# Side-chain swaps in a minibinder against a HigA family antidote protein

## The starting design

The starting design was a helical minibinder of 77 residues, modelled against a bacterial addiction module antidote protein of the HigA family, or possibly one domain of it.

Target sequence: MLRTKRLPNIHPGEVLREEFMQPLGLSSYRLAKELHVTQPRVNDLVLEKRGVTADMALRLGTYFATGPEFWMNLQQAFELEEAQRAAGTSVSKIRPRDSQKAGQALRPPL

Starting binder sequence: SELAKIFTPENKERVKKAYEEIKSELPPETREKVEKKGSPDVVINMAFVYGIRRAKKKGKPTDLLDYVLYALIEILQ

Here is the predicted structure of the unmutated complex.
């Protein structure tokens, strides 16, 4: 029987911290120097206070050799899931245009 | 990092296909419950993260993608 509880959302900062920095012994200070960014940009990402921007994804993708899409996909998934959780059922009340278009195909021209 | 080595376009596509195959075989009511676990990208990314964490606990496995697929199945169960 499937559980109805939602899985924990994965912030890209958690992935950066736990799967890259911690295993490599990288501090926020050292990583910021390698990425040519300020330490607060790295630290805020590691603390999950901000997301991955496209600029940061390019830098992380280059340094860690993952490519930028690895980080952009993680960010996209996080943002979309957060938005879905915040919206609750309000988005499901929007009628898809295809269901309206099917009914509208029987309507006289405007 | 083990995640970076395995999180490739080829492997992501294989996991995505497994996700879609599993979901397509479910009854509609059960399929709706699976979709409540998160968007497809979230589920796939979680399978990679949890699979690698489990593989690390087992030492040095030779087939990390199998752990990702096992994690995917557990998430969807």
């Amino acid at each position: 029987m499937l559980r109805t509880k939602r899985l924990p959302n994965i912030h890209p900062g958690e992935v950066l911290r736990e799967e890259f920095m911690q295993p490599l012994g990288l501090s926020s200070y050292r990583l910021a120097k390698e990425l040519h960014v300020t330490q607060p940009r790295v630290n805020d990402l590691v603390l999950e206070k901000r997301g991955v921007t496209a600029d940061m994804a390019l830098r992380l993708g280059t340094y860690f050799a993952t490519g930028p899409e690895f980080w952009m996909n993680l960010q996209q998934a996080f943002e979309l899931e957060e938005a879905q959780r915040a919206a609750g059922t309000s988005v499901s009340k929007i009628r898809p245009r295809d269901s309206q278009k099917a009914g509208q195909a029987l309507r006289p021209p405007l | 990092s083990e995640l970076a080595k395995i999180f490739t376009p080829e492997n992501k596509e294989r996991v995505k296909k497994a996700y879609e195959e599993i979901k397509s075989e479910l009854p509609p009511e059960t399929r709706e419950k699976v979709e409540k676990k998160g968007s497809p990208d979230v589920v796939i990314n979680m399978a990679f993260v949890y699979g690698i964490r489990r593989a690390k606990k087992k030492g040095k496995p030779t087939d990390l993608l199998d752990y990702v697929l096992y994690a995917l199945i557990e998430i969807l169960q």

All structures and outcomes here were computed, and none was tested by experiment.

Binder helix 4 ran across the target. Its V42, N45, M46 and V49 rested on a largely nonpolar surface that included target L7, P8, I10, L74 and A77, while its R53 and K56 formed salt bridges with an acidic patch of target E14, E18 and E19. Near the binder's N-terminus, L3, A4 and F7 lay against target F20 or F70. Each trial applied swaps to the working design, the best binder up to that point, and was compared with it.

## Trial 1: V to I at position 42 and R to Y at position 53

Computed binding went down, and the variant could not be placed reliably. Binder V42 had touched target A77 and E81, and binder R53 had paired with target E14, E18 and E19. Tyrosine cannot form salt bridges, a plausible cause, although the larger isoleucine may also have contributed.

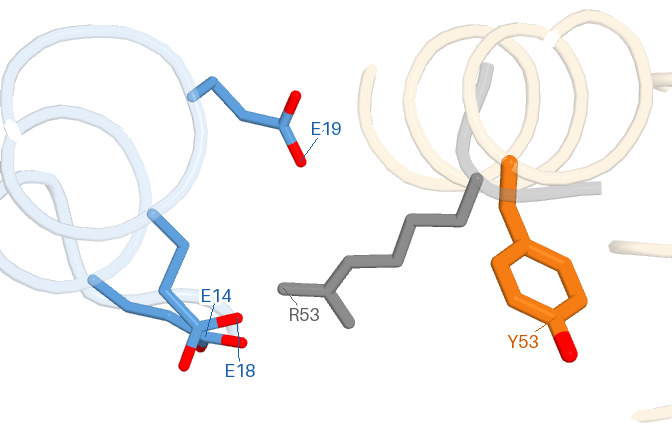
The swap of R to Y at position 53 is overlaid on the earlier pose near target E14, E18 and E19, with the old side chain gray, the new one orange and the target's residues blue. Dashes in these pictures mark polar contacts in a single prediction; some don't hold up in repeat predictions, and the text doesn't count them.

## Trial 2: T to R at position 30

Computed binding stayed about level, and the swap was not kept. Neither side chain at this helix 3 position held a lasting contact. The pose shifted, with binder S1 gaining a hydrogen bond to the backbone of target E19 and binder S39 losing its backbone bond to target E81.

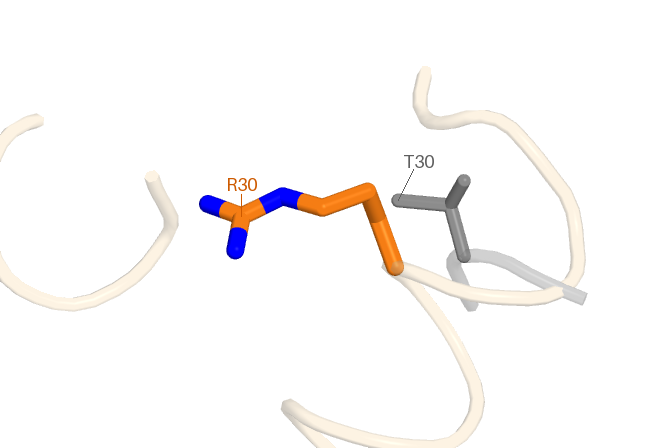
The swap of T to R at position 30 is shown with the old binder overlaid on the new pose and no target residue near enough to draw.

## Trial 3: K to F at position 33 and S to T at position 39

This pair came out behind in the prediction, with no dependable pose. Binder K33 had leaned on target T4, and the backbone of binder S39 had hydrogen-bonded to target E81. Either a rigid ring at the first site or a branched side chain in the loop may have disturbed the fit.

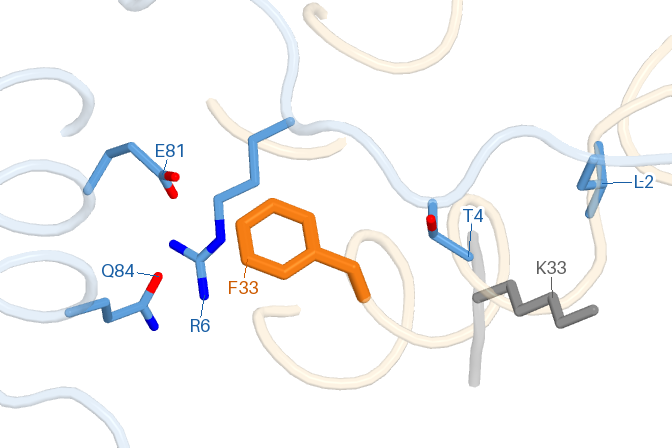
The swap of K to F at position 33 is overlaid on the earlier pose near target L2, T4, R6, E81 and Q84.

## Trial 4: K to Y at position 36 and G to Y at position 38

Computed binding went up, and both tyrosines entered the working design. Binder K36 and G38 had only grazed target R6 and E81, respectively, whereas Y36 packed against target L110 and Y38 against target A77. The pose also moved, and binder K37 gained a salt bridge to target E81. The rings probably added useful nonpolar surface, but this trial could not divide the credit.

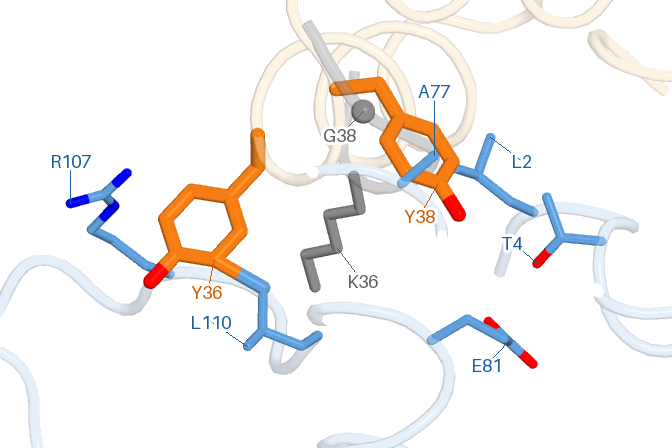
The swaps of K to Y at position 36 and G to Y at position 38 are shown near target L2, A77, E81 and L110, with the old binder overlaid on the new pose.

## Trial 5: V to I at position 34

The variant fell behind in the prediction and lacked a reliable pose. Binder V34, in helix 3, had made no persistent target contact, so the contacts did not explain the loss.

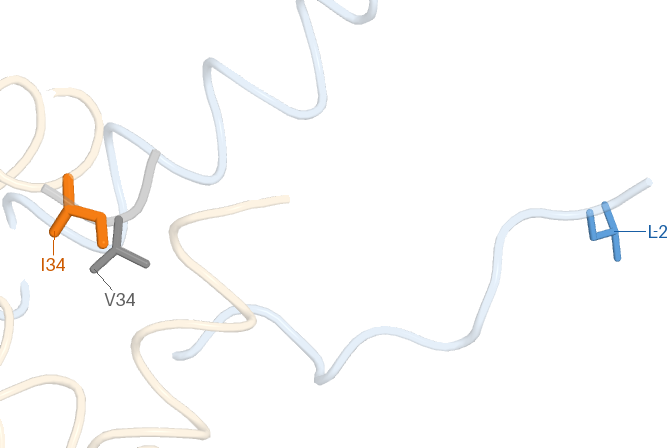
The swap of V to I at position 34 is shown near target L2.

## Trial 6: Y to L at position 50 and K to R at position 56

Computed binding went down sharply, leaving no trustworthy pose. Binder Y50 had packed against target L7 and I10 and hydrogen-bonded to the backbone of target P8, while binder K56 had paired with target E19. Arginine keeps the positive charge, but leucine lacks both ring and hydroxyl, making position 50 the likelier cause.

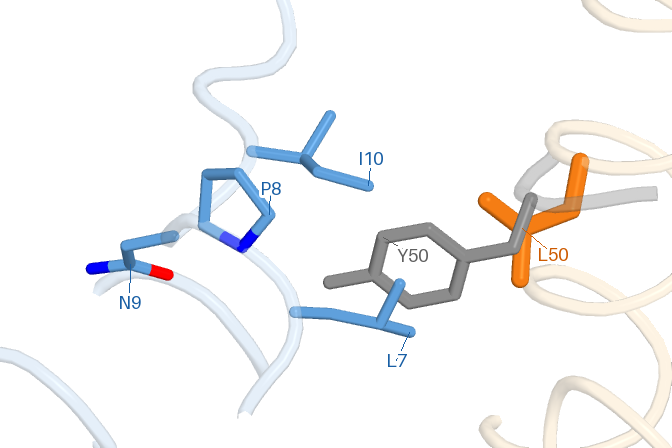
The swap of Y to L at position 50 is shown near target L7, P8, N9 and I10.

## Trial 7: Y to I at position 36 and R to H at position 53

These swaps came out behind in the prediction, and the binder's placement was uncertain. Binder Y36 had covered target L110, and binder R53 had touched target I10 while forming a salt bridge with target E14. Histidine is shorter and mostly uncharged, and isoleucine has no flat ring, so either could have been responsible.

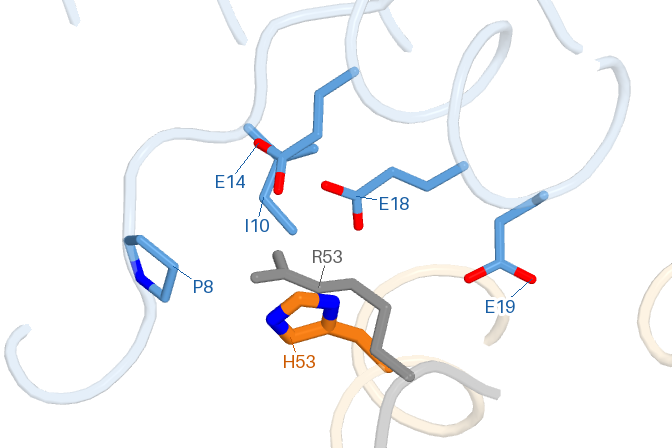
The swap of R to H at position 53 is shown near target I10, E14, E18 and E19.

## Trial 8: K to R at position 33 and E to I at position 74

Computed binding dropped, and no convincing pose emerged. Binder K33 had rested on target M1, while binder E74, in helix 5, had only brushed target R3 and L7. These peripheral contacts offered no clear explanation.

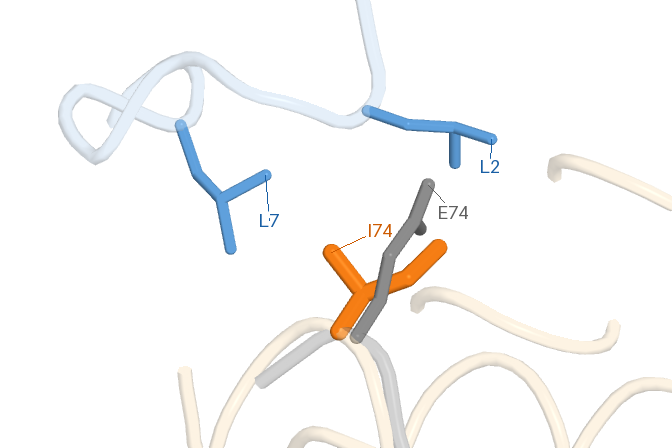
The swap of E to I at position 74 is shown near target L2 and L7.

## Trial 9: M to A at position 46

With this swap, computed binding went down and the pose became unreliable. Binder M46 had reached from the middle of helix 4 to target A77. Trimming it to a methyl group probably left a gap in the nonpolar packing.

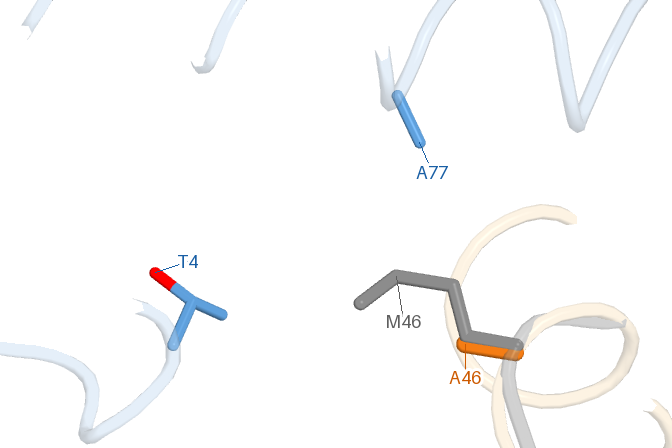
The swap of M to A at position 46 is overlaid on the earlier pose near target T4 and A77.

## Trial 10: F to Y at position 7 and I to V at position 52

The pair came out ahead in the prediction and was carried forward. Binder Y7 lay against target F70 as F7 had, and binder V52, like I52, scarcely reached target E19. The unchanged contacts left the source of the gain unclear.

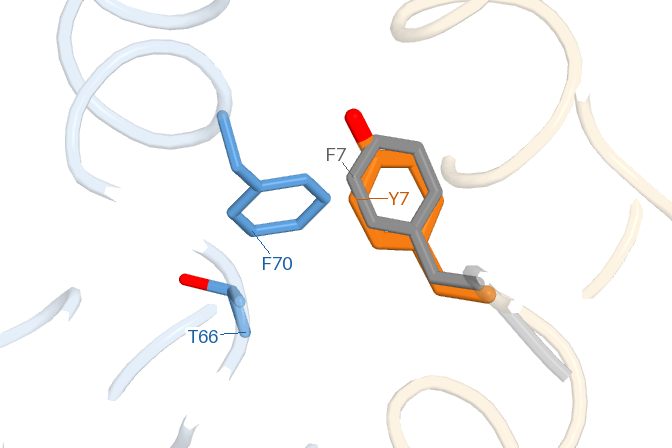
The swap of F to Y at position 7 is shown near target T66 and F70.

## Trial 11: Y to K at position 36

Restoring the original lysine sent computed binding down steeply. In this comparison neither side chain held a stable target contact. Elsewhere, binder Y50 lost its hydrogen bond to the backbone of target P8, and binder N45 gained one to the backbone of target F70. As a lone swap, this showed that Y36 mattered to the prediction, perhaps by steadying the binder's placement.

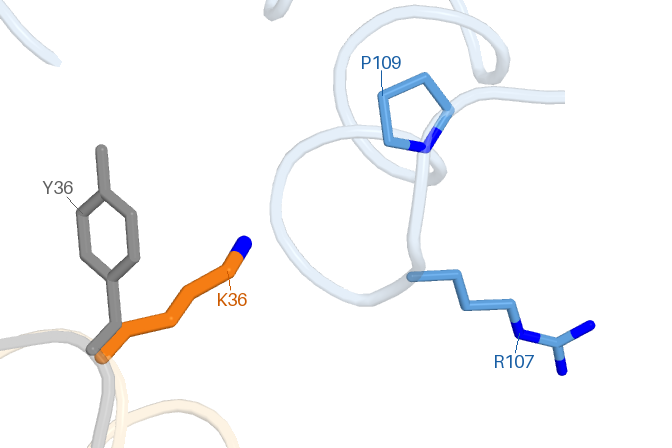
The swap of Y to K at position 36 is shown near target R107 and P109.

## Trial 12: V to T at position 42

Computed binding rose, and T42 joined the working design. Binder V42 had packed against target N73, Q76 and A77. Threonine has nearly the same shape, but it hydrogen-bonded to target N73 and Q76 while still packing on N73, suggesting that these amides favored a polar partner. Binder K37 also gained a hydrogen bond to target Q84, and the backbone of binder D41 gained one to target N73.

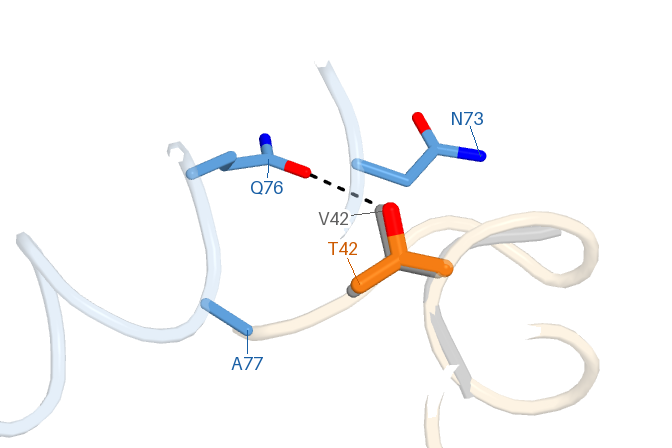
The swap of V to T at position 42 is shown near target N73, Q76 and A77.

## Trial 13: Y to H at position 36 and T to L at position 42

This variant came out far behind in the prediction. Binder L42 gave up the threonine's hydrogen bonds and only skimmed target N73, Q76 and A77. Binder K37 lost its links to target E81 and Q84, and binder Y38 left target A77. Neither Y36 nor H36 made a lasting contact, but given trial 11, both swaps may have hurt.

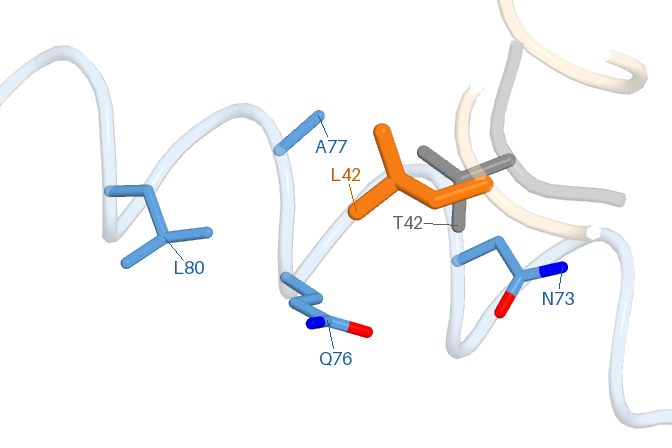
The swap of T to L at position 42 is shown near target N73, Q76, A77 and L80.

## Trial 14: D to S at position 41 and R to K at position 53

Computed binding went up, and both swaps were kept. Binder D41 had bonded to target N73 through its backbone, whereas S41 hydrogen-bonded to target E69 and N73, possibly helped by the removal of a negative charge near E69. Binder K53 preserved the arginine's salt bridge to target E14 and packed against target I10. Their separate effects were not resolved.

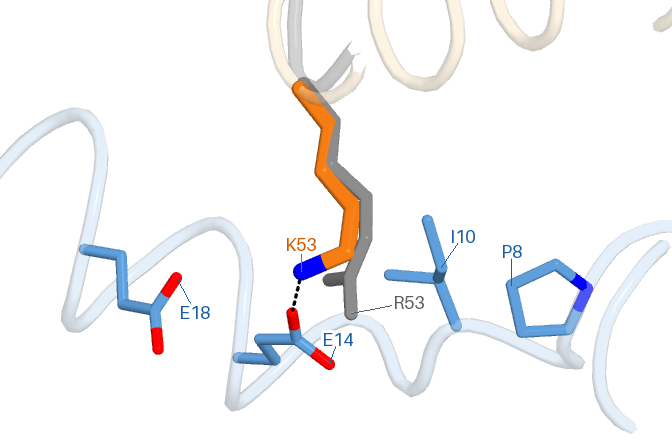
The swap of R to K at position 53 is shown near target P8, I10, E14 and E18.

## Trial 15: Y to L at position 7 and K to E at position 56

A large fall in computed binding followed, with no dependable pose. Binder Y7 had covered target T66 and F70, and binder K56 had formed a salt bridge with target E19. Glutamate would likely be repelled there, and leucine removed an aromatic contact, so both swaps were suspect.

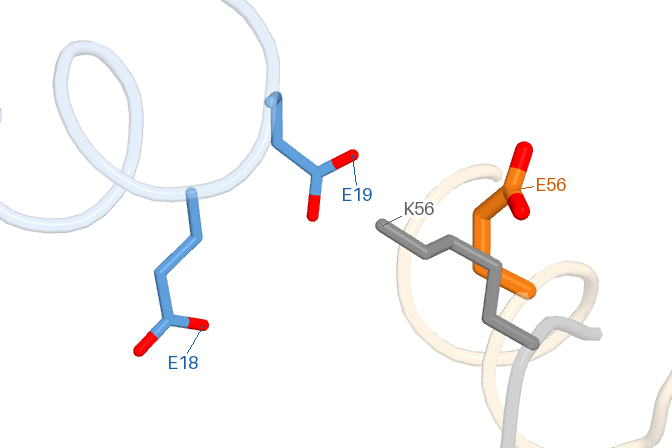
The swap of K to E at position 56 is shown near target E18 and E19.

## Trial 16: N to D at position 45

Aspartate came out ahead in the prediction and was retained. Like N45, binder D45 packed against target F70 and hydrogen-bonded to target N73, and it added packing on N73. A carboxylate may accept that hydrogen bond more strongly, although the contacts changed little.

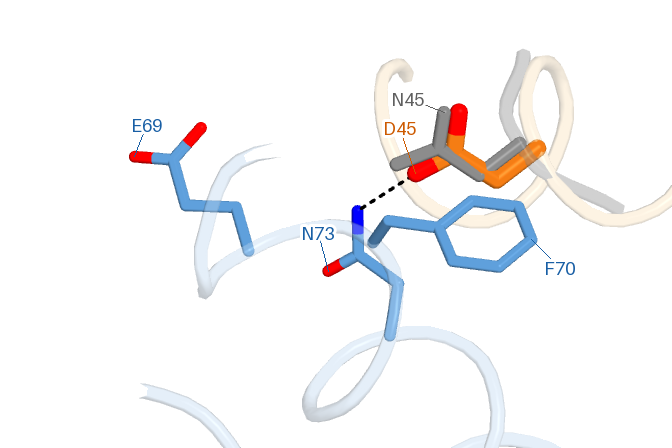
The swap of N to D at position 45 is shown near target E69, F70 and N73.

## Trial 17: K to E at position 33

Computed binding was essentially unchanged, and the working design kept its lysine. Binder K33 had touched target L110, whereas E33 hydrogen-bonded to the backbone of target L2. This edge position apparently tolerated either charge.

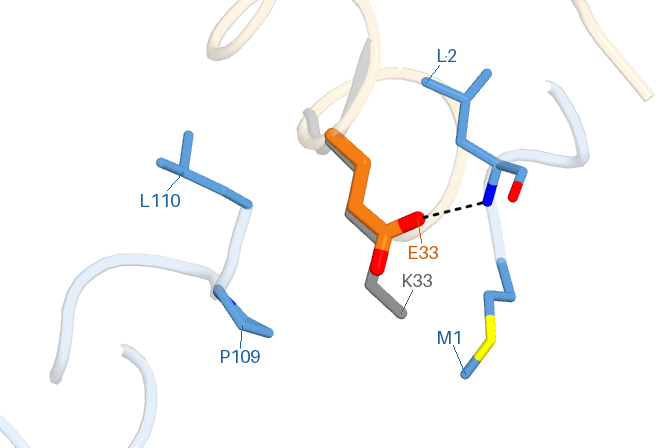
The swap of K to E at position 33 is shown near target M1, L2, P109 and L110.

## The final design

The best design came from trial 16 and carried Y7, Y36, Y38, S41, T42, D45, V52 and K53 as its changes. It came out far ahead of the start in the prediction, with a confidently modelled interface.

Final binder sequence: SELAKIYTPENKERVKKAYEEIKSELPPETREKVEYKYSPSTVIDMAFVYGVKRAKKKGKPTDLLDYVLYALIEILQ

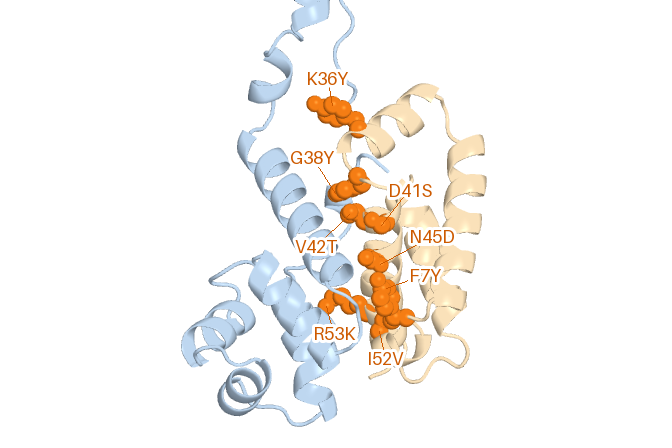
The whole final complex is shown with the target pale blue, the binder pale orange and the side chains that differ from the start as orange spheres.

## What this target wants from a binder

The predictions favored a helix 4 that matched the target's chemistry along its length. At one end, small polar binder residues S41, T42 and D45 hydrogen-bonded to target N73, with T42 also reaching Q76. In the middle, binder M46 covered target A77, V49 packed against target I10, V15, F70 and L74, and Y50 lay on target L7 and I10 while bonding to the backbone of P8. At the other end, binder K53 and K56 supplied positive charge to target E14 and E19.

Around this core, the favored design placed binder Y7 on target T66 and F70, Y36 on target P108 and L110, and Y38 on target A77, while binder K37 engaged target E81 and Q84. Single swaps most directly supported Y36, T42, D45 and M46.

The predictions argued against shrinking binder M46, enlarging V34 or returning position 36 to lysine. With less certainty, because the swaps came in pairs, they also disfavored larger nonpolar residues at position 42, leucine in place of Y7 or Y50, and loss of positive charge at positions 53 and 56.